Designing a minibinder against a KilA-N domain-containing protein

The site on this KilA-N domain-containing protein is a largely helical surface where aliphatic and aromatic side chains lie beside serines and charged groups. A binder has to cover the nonpolar parts while leaving the polar ones either in water or with a suitable partner. The starting design approaches this with 64 residues in three helices.

Target sequence: MNKIHNKIYPKDDIRNIIAENINDRYGYGTLSSHKVVLMKENGYVNISNILQKNKKNFNDWLKESKELIDGIEKIYGVPKNKQYFNIRDKNKDINGLYIYPNLAILIIMWCDINYSLKVSKIINC

Starting binder sequence: MSKDKEFLLLAIKQFVKHAKSEGYSPEEIKEAIKYLIEKSKKSKSPYYYMFSNFEEYIDEFLEQ

A model of the two together, with the target as the first chain:
């Protein structure tokens, strides 16, 4: 049998953005102009650096995202307790909080909108 | 309704909720979304379709 999917992901899989390996389990990709680390196993995205860079707190996001978390479980069947988790690793880029791909996109947009809104207010002043 | 569309509508609702909670007006939110859509078009991300559809539905949620 041919194992063609070891290095090839489904067409719409977020892991297709991986452009540089870190090791057998993790790689770098670019998502909306942000460099991110992804797990090759499941496509989960390390969001710790983006949150820190934008001075955002993950628990604050969670408090206002219950409907979204519930919706991911309903739509995609991912249990709430498996939608995000921490990985401990000596490599600083790997270490951090990993989140389900669709949620990672929304968190990145949440971070980007704050920057965009700040620029909009400056212009309007 | 497809899973992608169902997620898109949920994502738009949550995005607007978060932006309003930070005190931004509907017009500011709409302009920010246009900016994010243009930024995402330059990406080869498999999710660019989702971002381009945000603008189509955003007015529906801003009127709430």
């Amino acid at each position: 049998m041919n194992k063609i999917h070891n290095k090839i992901y489904p067409k719409d899989d977020i892991r297709n953005i991986i452009a540089e390996n870190i090791n057998d389990r993790y790689g770098y990709g670019t998502l909306s102009s942000h460099k991110v680390v992804l797990m090759k196993e499941n496509g989960y995205v390390n969001i710790s650096n983006i949150l820190q860079k934008n001075k955002k707190n993950f628990n604050d996001w969670l408090k206002e995202s219950k409907e979204l978390i519930d919706g991911i479980e309903k739509i995609y069947g991912v249990p709430k307790n498996k939608q995000y988790f921490n990985i401990r690793d000596k490599n600083k880029d790997i270490n951090g909080l990993y989140i389900y791909p669709n949620l990672a996109i929304l968190i990145i947009m949440w971070c980007d909108i704050n920057y965009s809104l700040k620029v909009s207010k400056i212009i309007n002043c | 309704m497809s899973k992608d569309k169902e997620f898109l509508l949920l994502a738009i609702k949550q995005f607007v909720k978060h932006a309003k909670s930070e005190g931004y007006s509907p017009e500011e939110i709409k302009e920010a979304i246009k900016y994010l859509i243009e930024k995402s078009k330059k990406s080869k991300s498999p999710y660019y379709y989702m971002f381009s559809n945000f603008e189509e539905y955003i007015d529906e949620f801003l009127e709430q």

All structures and outcomes here come from computation, and none has been measured in an experiment. Each trial makes replacements in the best design so far, called the reference, and is compared with it.

Trial 1 makes L36->A/F54->Q in the starting design. Binder L36, in helix 2, lies against target M109 and D112, and F54, in helix 3, also meets M109. The variant is predicted to bind worse. A36 still reaches M109 but not D112, and Q54 has no stable contact. Thinner nonpolar cover over the methionine is a likely cause, though the cost cannot be divided between the replacements.

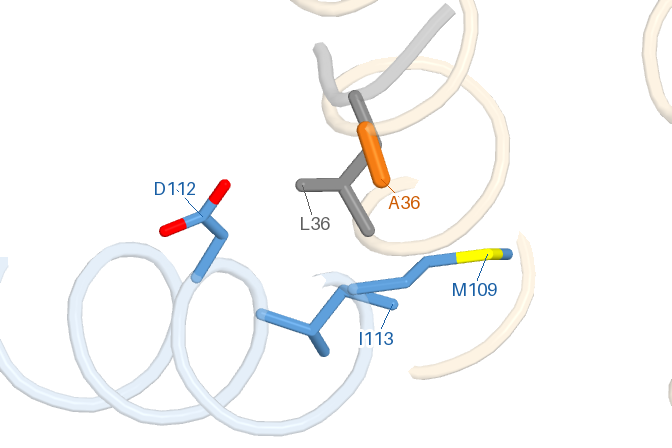
L36->A beside target M109, D112 and I113, with the old side chain in gray, the new one in orange and target residues in blue. Throughout, dashed lines are the polar contacts of just the one model drawn; the text goes by what most predictions agree on, which may be fewer bonds.

Trial 2 makes Q14->N in helix 1, where the glutamine rests on target L68. Predicted binding is improved, and this design becomes the reference. N14 keeps the L68 contact and adds a hydrogen bond to target S65, while binder K17 gains one to the backbone of target E64. Shortening the side chain by a methylene probably puts the amide at a better distance from the serine hydroxyl.

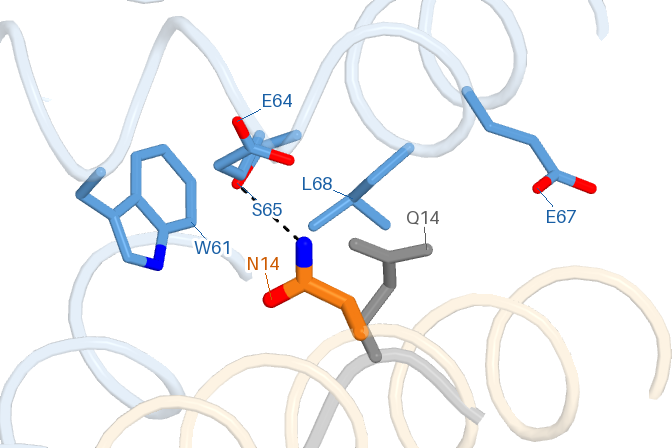
Q14->N with target E64, S65 and L68.

Trial 3 tests K39->I in helix 2. The lysine forms a salt bridge with target D112 and a hydrogen bond to the backbone of target S32. Predicted binding is essentially unchanged, and K39 stays. The isoleucine makes no lasting contact, which suggests that the lysine's polar interactions are worth little on balance, as is common where water competes for them.

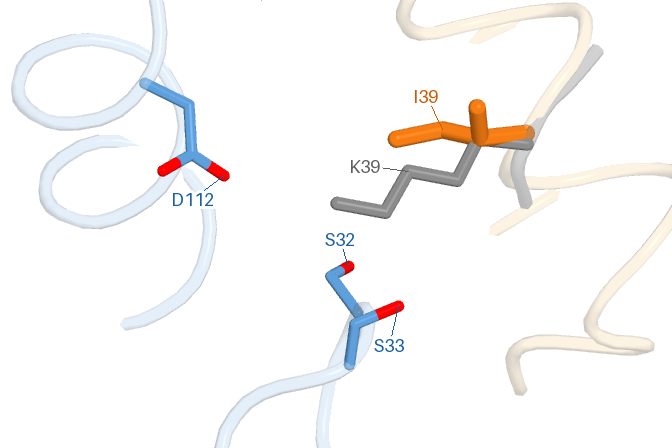
K39->I with target S32, S33 and D112.

Trial 4 makes H18->M in helix 1, where the histidine touches target W61 and E64 and hydrogen bonds to S65. The variant scores about level with the reference and is not kept. M18 gives up the hydrogen bond and adds contact with target W110. Nearby, binder N14 gains a bond to target W61 and binder K17 loses its bond to E64. These gains and losses appear to cancel.

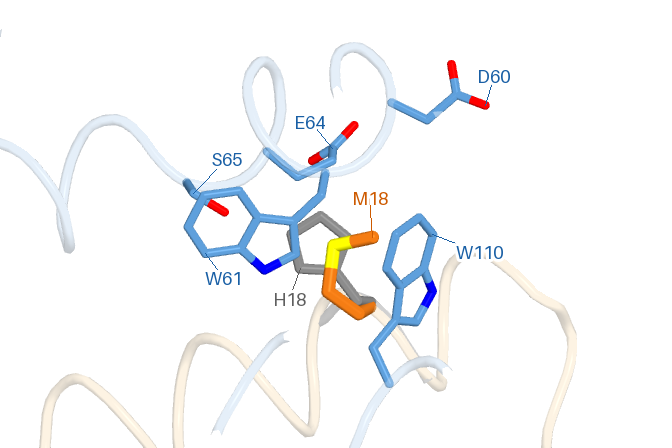
H18->M with target W61, E64, S65 and W110.

Trial 5 combines F7->R/L10->F in helix 1. Binder F7 sits among target L68, I72, Y76 and N102, and L10 lies against target E67 and G71. The variant is predicted to bind far worse. It cannot be placed reliably on the target, so there are no new contacts to interpret. A charge in the mostly nonpolar surroundings of F7, or a rigid ring crowding G71, could each be responsible.

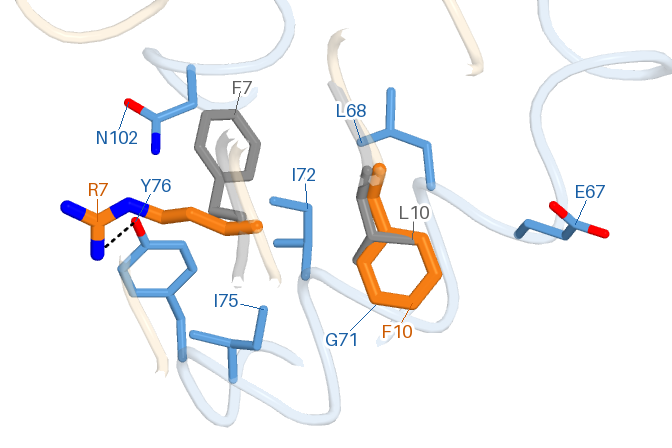
F7->R/L10->F with target E67, L68, G71, I72 and Y76.

Trial 6 makes L10->R/Y24->V/L36->V. Binder L10 covers target E67 and G71, the loop residue Y24 touches target I113 and L117 and hydrogen bonds to N114, and binder L36 meets target M109. The modelled interaction gets much weaker. R10 forms a salt bridge with E67 but also comes close to the positive charge of target K74. V24 retains only L117, V36 hardly reaches M109, and binder N14 loses its bond to target S65. Charge repulsion and lost packing plausibly outweigh the new ion pair.

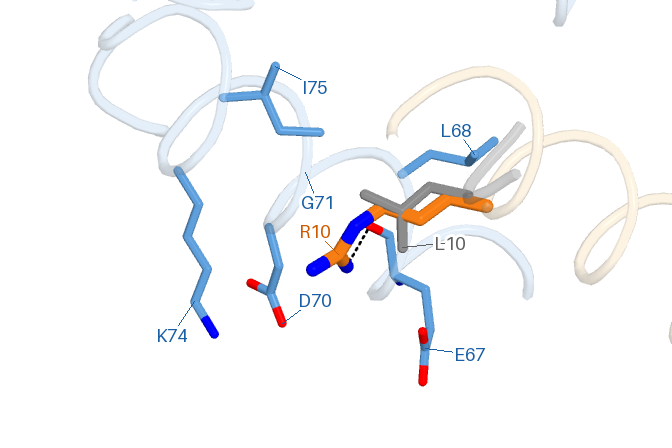
L10->R with target E67, G71 and K74.

Trial 7 makes A32->I/Y47->E/F54->M. In helix 2, A32 touches target I113 and L117. In helix 3, Y47 rests on target I105, and F54 on target L106 and M109. The variant is predicted to bind better, and all three replacements pass into the reference. E47 keeps I105, reaches target L31, and hydrogen bonds to both the side chain and the backbone of target S32. Binder I32 lies on target S116 and L117, M54 stays on M109, and binder M50 gains contact with L106. A carboxylate is a good acceptor for a serine's hydroxyl and backbone NH, which may explain the gain, but this trial does not isolate it.

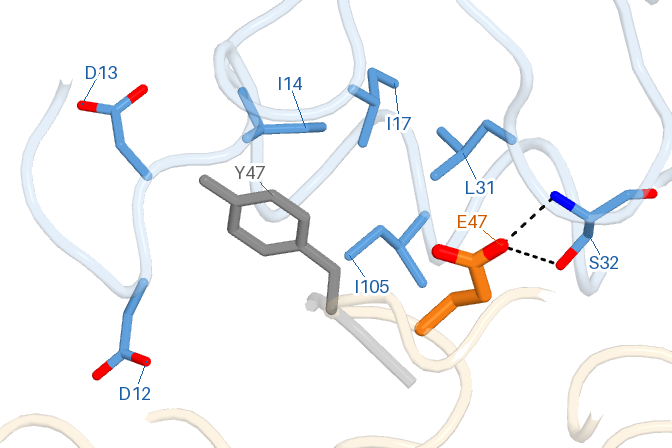
Y47->E with target L31, S32 and I105.

Trial 8 changes helix 3 with M50->F/F51->D/M54->F. Binder M50 contacts target I105 and L106, F51 contacts I105 and M109, and M54 also meets M109. Predicted binding is greatly reduced. F50 shifts to M109, while neither D51 nor F54 holds on to the target. The helix appears to lose its fit to this hydrophobic patch, where an aspartate would be costly to bury.

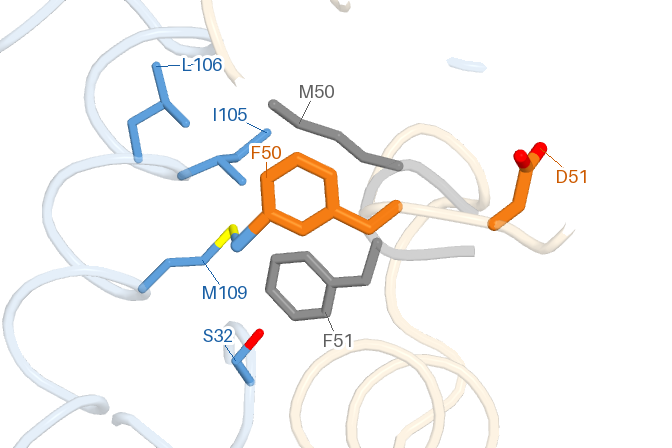
M50->F/F51->D with target I105, L106 and M109.

Trial 9 makes Y49->T at a helix 3 position with no persistent target contact. The variant scores about the same as the reference, which is retained. The threonine also stays clear of the target, so the position seems to matter little to the interface.

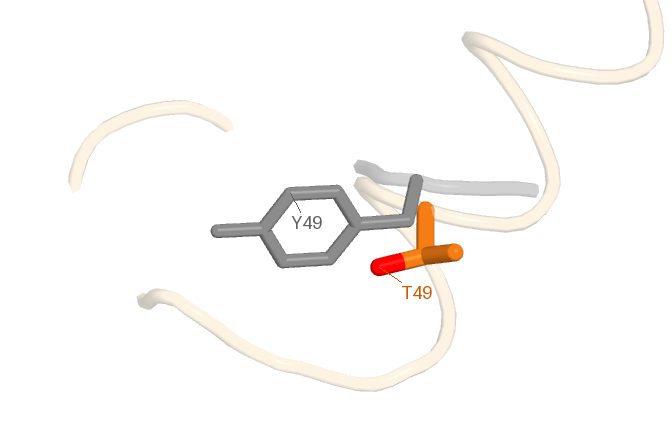
Y49->T, with no target residue near enough to be drawn.

Trial 10 tests S40->Q in helix 2, where the serine only grazes target S32. The modelled interaction gets weaker. The longer glutamine still makes only marginal contact with S32. Elsewhere, binder F7 loses target L106 and binder E22 gains a hydrogen bond to target W110. These contacts do not clearly explain the result.

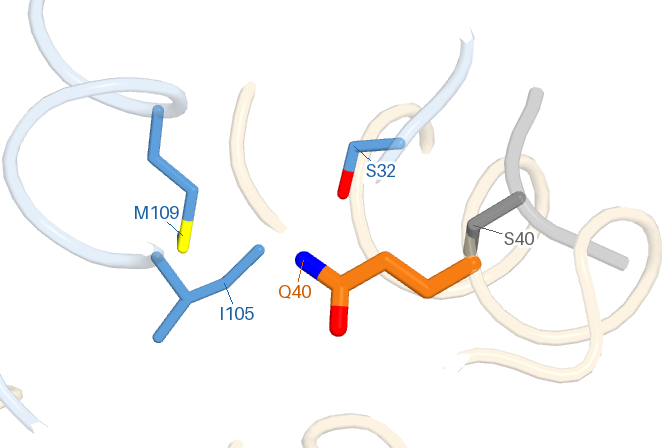
S40->Q with target S32, I105 and M109.

Trial 11 makes K13->R/Y24->H/E47->M. Binder K13, in helix 1, forms a salt bridge with target E67, Y24 engages target I113, N114 and L117, and E47 bonds to target S32 while touching L31 and I105. The variant scores far below the reference. R13 preserves the salt bridge, but H24 keeps only L117, and M47 touches L31 and I105 without bonding to S32. The losses at positions 24 and 47 are therefore the likelier causes.

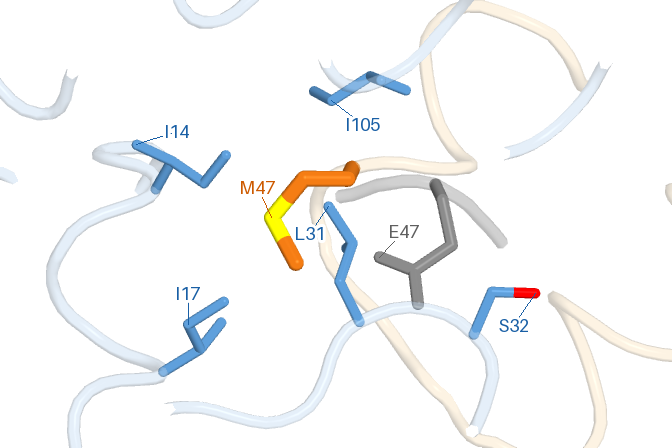
E47->M with target L31, S32 and I105.

Trial 12 makes M50->Y, replacing the methionine that lies across target I105 and L106. The variant is predicted to bind worse. Y50 keeps I105 and hydrogen bonds to target N102, while contact with L106 passes to binder F51. A bulky ring with a polar tip may fit here less well than an aliphatic chain, even with a hydrogen bond in return.

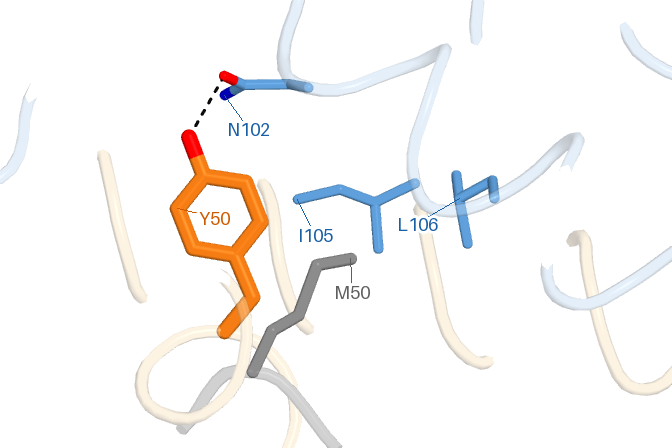
M50->Y with target N102, I105 and L106.

Trial 13 combines H18->E/E31->N/M50->I. Binder H18 sits against target W61, E64 and W110 and bonds to S65. E31, in helix 2, brushes target S120, and M50 covers target I105 and L106. Predicted binding is sharply reduced. E18 loses the histidine's contacts and brings its negative charge near E64. N31 touches target N124, I50 scarcely reaches I105, and binder N14 loses its bond to S65. Repulsion at position 18 is a plausible cause, perhaps compounded by poorer packing at position 50.

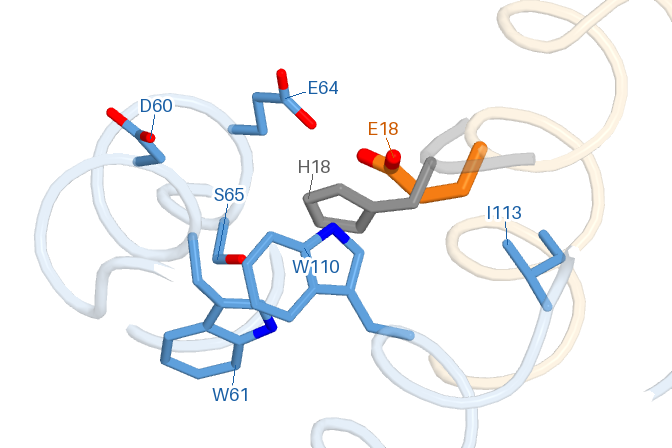
H18->E with target D60, W61, E64 and W110.

Trial 14 makes H18->M/E47->F, replacing the histidine beside target W61, E64, S65 and W110 and the glutamate bonded to target S32. The variant scores below the reference. M18 retains W61, E64 and W110, and F47 spreads over target L31, S32, I105 and I108 without the hydrogen bonds. Binder M50 loses target L106, F51 loses I105, and K39 loses its salt bridge. Since H18->M alone is neutral in an earlier reference, suspicion falls on F47, whose ring may unsettle its neighbours as well as forfeit the bonds to S32.

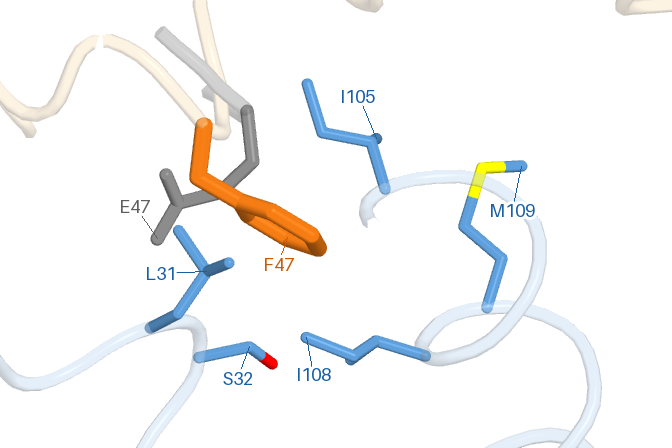
E47->F with target L31, S32, I105 and I108.

Trial 15 makes H18->F/F51->V. Binder H18 again starts against target W61, E64 and W110, bonded to S65, while F51 spans target I105 and M109. The modelled interaction gets stronger, and the variant becomes the reference. F18 keeps the histidine's packing partners without its hydrogen bond, V51 touches only M109, and binder M50 extends to target N102. A phenyl ring may suit the two tryptophans better than histidine or flexible methionine does, and valine may give helix 3 room to settle. Either replacement could supply the gain.

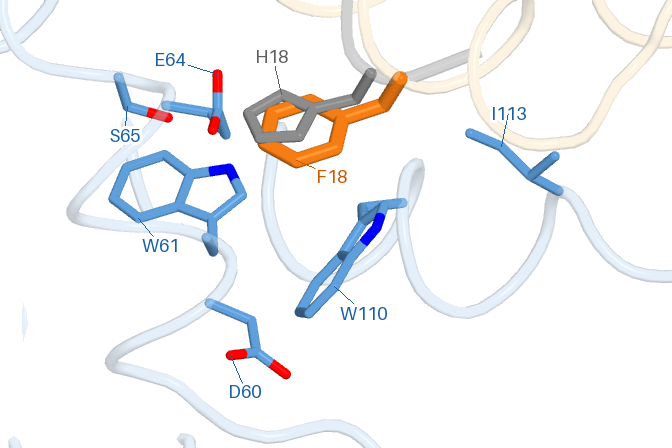
H18->F with target W61, E64, S65 and W110.

Trial 16 tests M50->L, with the methionine now touching target N102, I105 and L106. Predicted binding is about unchanged, and M50 stays. L50 makes only light contact with target I105, L106 and M109, but binder S45 gains a hydrogen bond to the backbone of target S32 and binder P46 meets target L31. These additions may offset the looser packing.

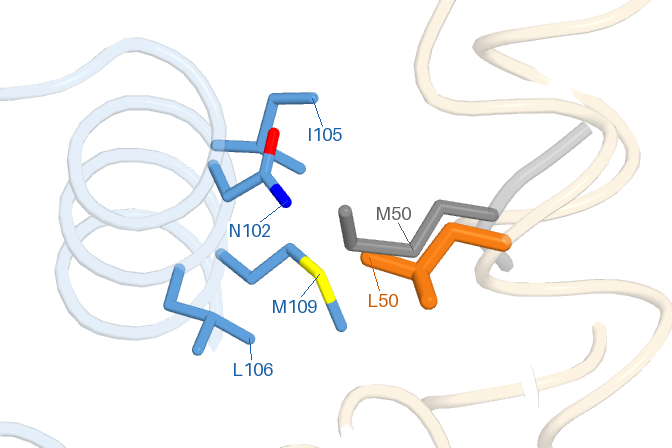
M50->L with target N102, I105, L106 and M109.

Trial 17 makes F15->W/Y35->K. In helix 1, F15 lies on target M109 and I113, and in helix 2, Y35 lies on target Y115. The variant is predicted to bind worse. W15 keeps the phenylalanine's partners and adds a hydrogen bond to the M109 backbone, while K35 touches target S116 in place of Y115. The cost may come from losing the contact between the tyrosines or from accommodating the larger indole.

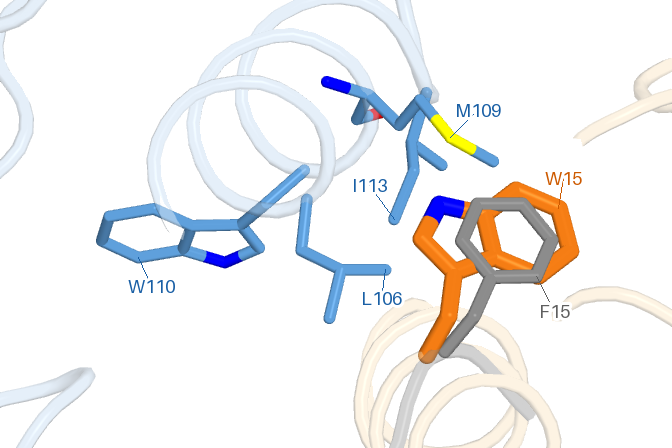
F15->W with target L106, M109, W110 and I113.

Trial 18 makes K3->R near the start of helix 1, where the lysine leans on target I75. The variant scores about level with the reference and is not adopted. R3 makes the same contact, probably because either residue can lay its aliphatic stem on the isoleucine.

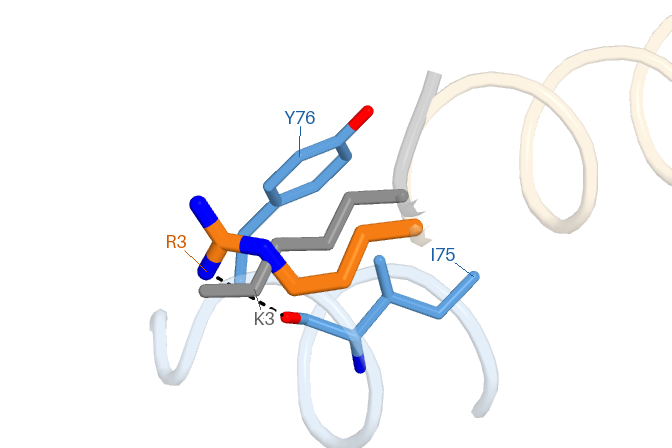
K3->R with target I75 and Y76.

The best design overall is the one from trial 15, which carries Q14->N/H18->F/A32->I/Y47->E/F51->V/F54->M. It is predicted to bind far better than the starting design, and its interface is modelled with confidence.

Final binder sequence: MSKDKEFLLLAIKNFVKFAKSEGYSPEEIKEIIKYLIEKSKKSKSPEYYMVSNMEEYIDEFLEQ

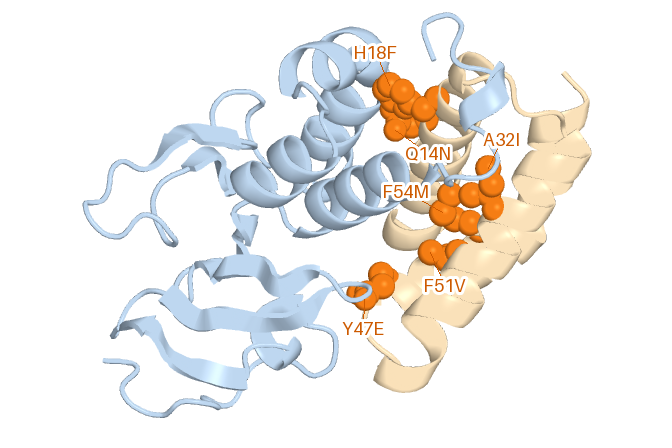
The whole final complex, with the target in pale blue, the binder in pale orange and the side chains that differ from the start as orange spheres.

The predictions favor a binder with a well-fitted nonpolar centre. In helix 1, that means F7 among target L68, I72, Y76 and L106, L10 over target G71, F15 on target M109 and I113, and F18 against target W61 and W110. Binder L36, V51 and M54 gather around target M109, and position 50 takes methionine or leucine beside target I105 and L106. Around this centre, the predictions favor a short amide at binder position 14 for target S65, a carboxylate at 47 for target S32, and retaining the tyrosines at 24 and 35. Only N14 is shown to improve predicted binding on its own, and most of the other preferences are inferred from combined replacements. Binder positions 3, 39 and 49 tolerate the changes tried.

The predictions disfavor tyrosine at binder position 50 and glutamine at 40. With less certainty about individual causes, they also argue against charge at 7 or 51, an acid at 18 beside target E64, a positive charge at 10 near target K74, a nonpolar residue at 47, and shorter side chains at 24 and 36.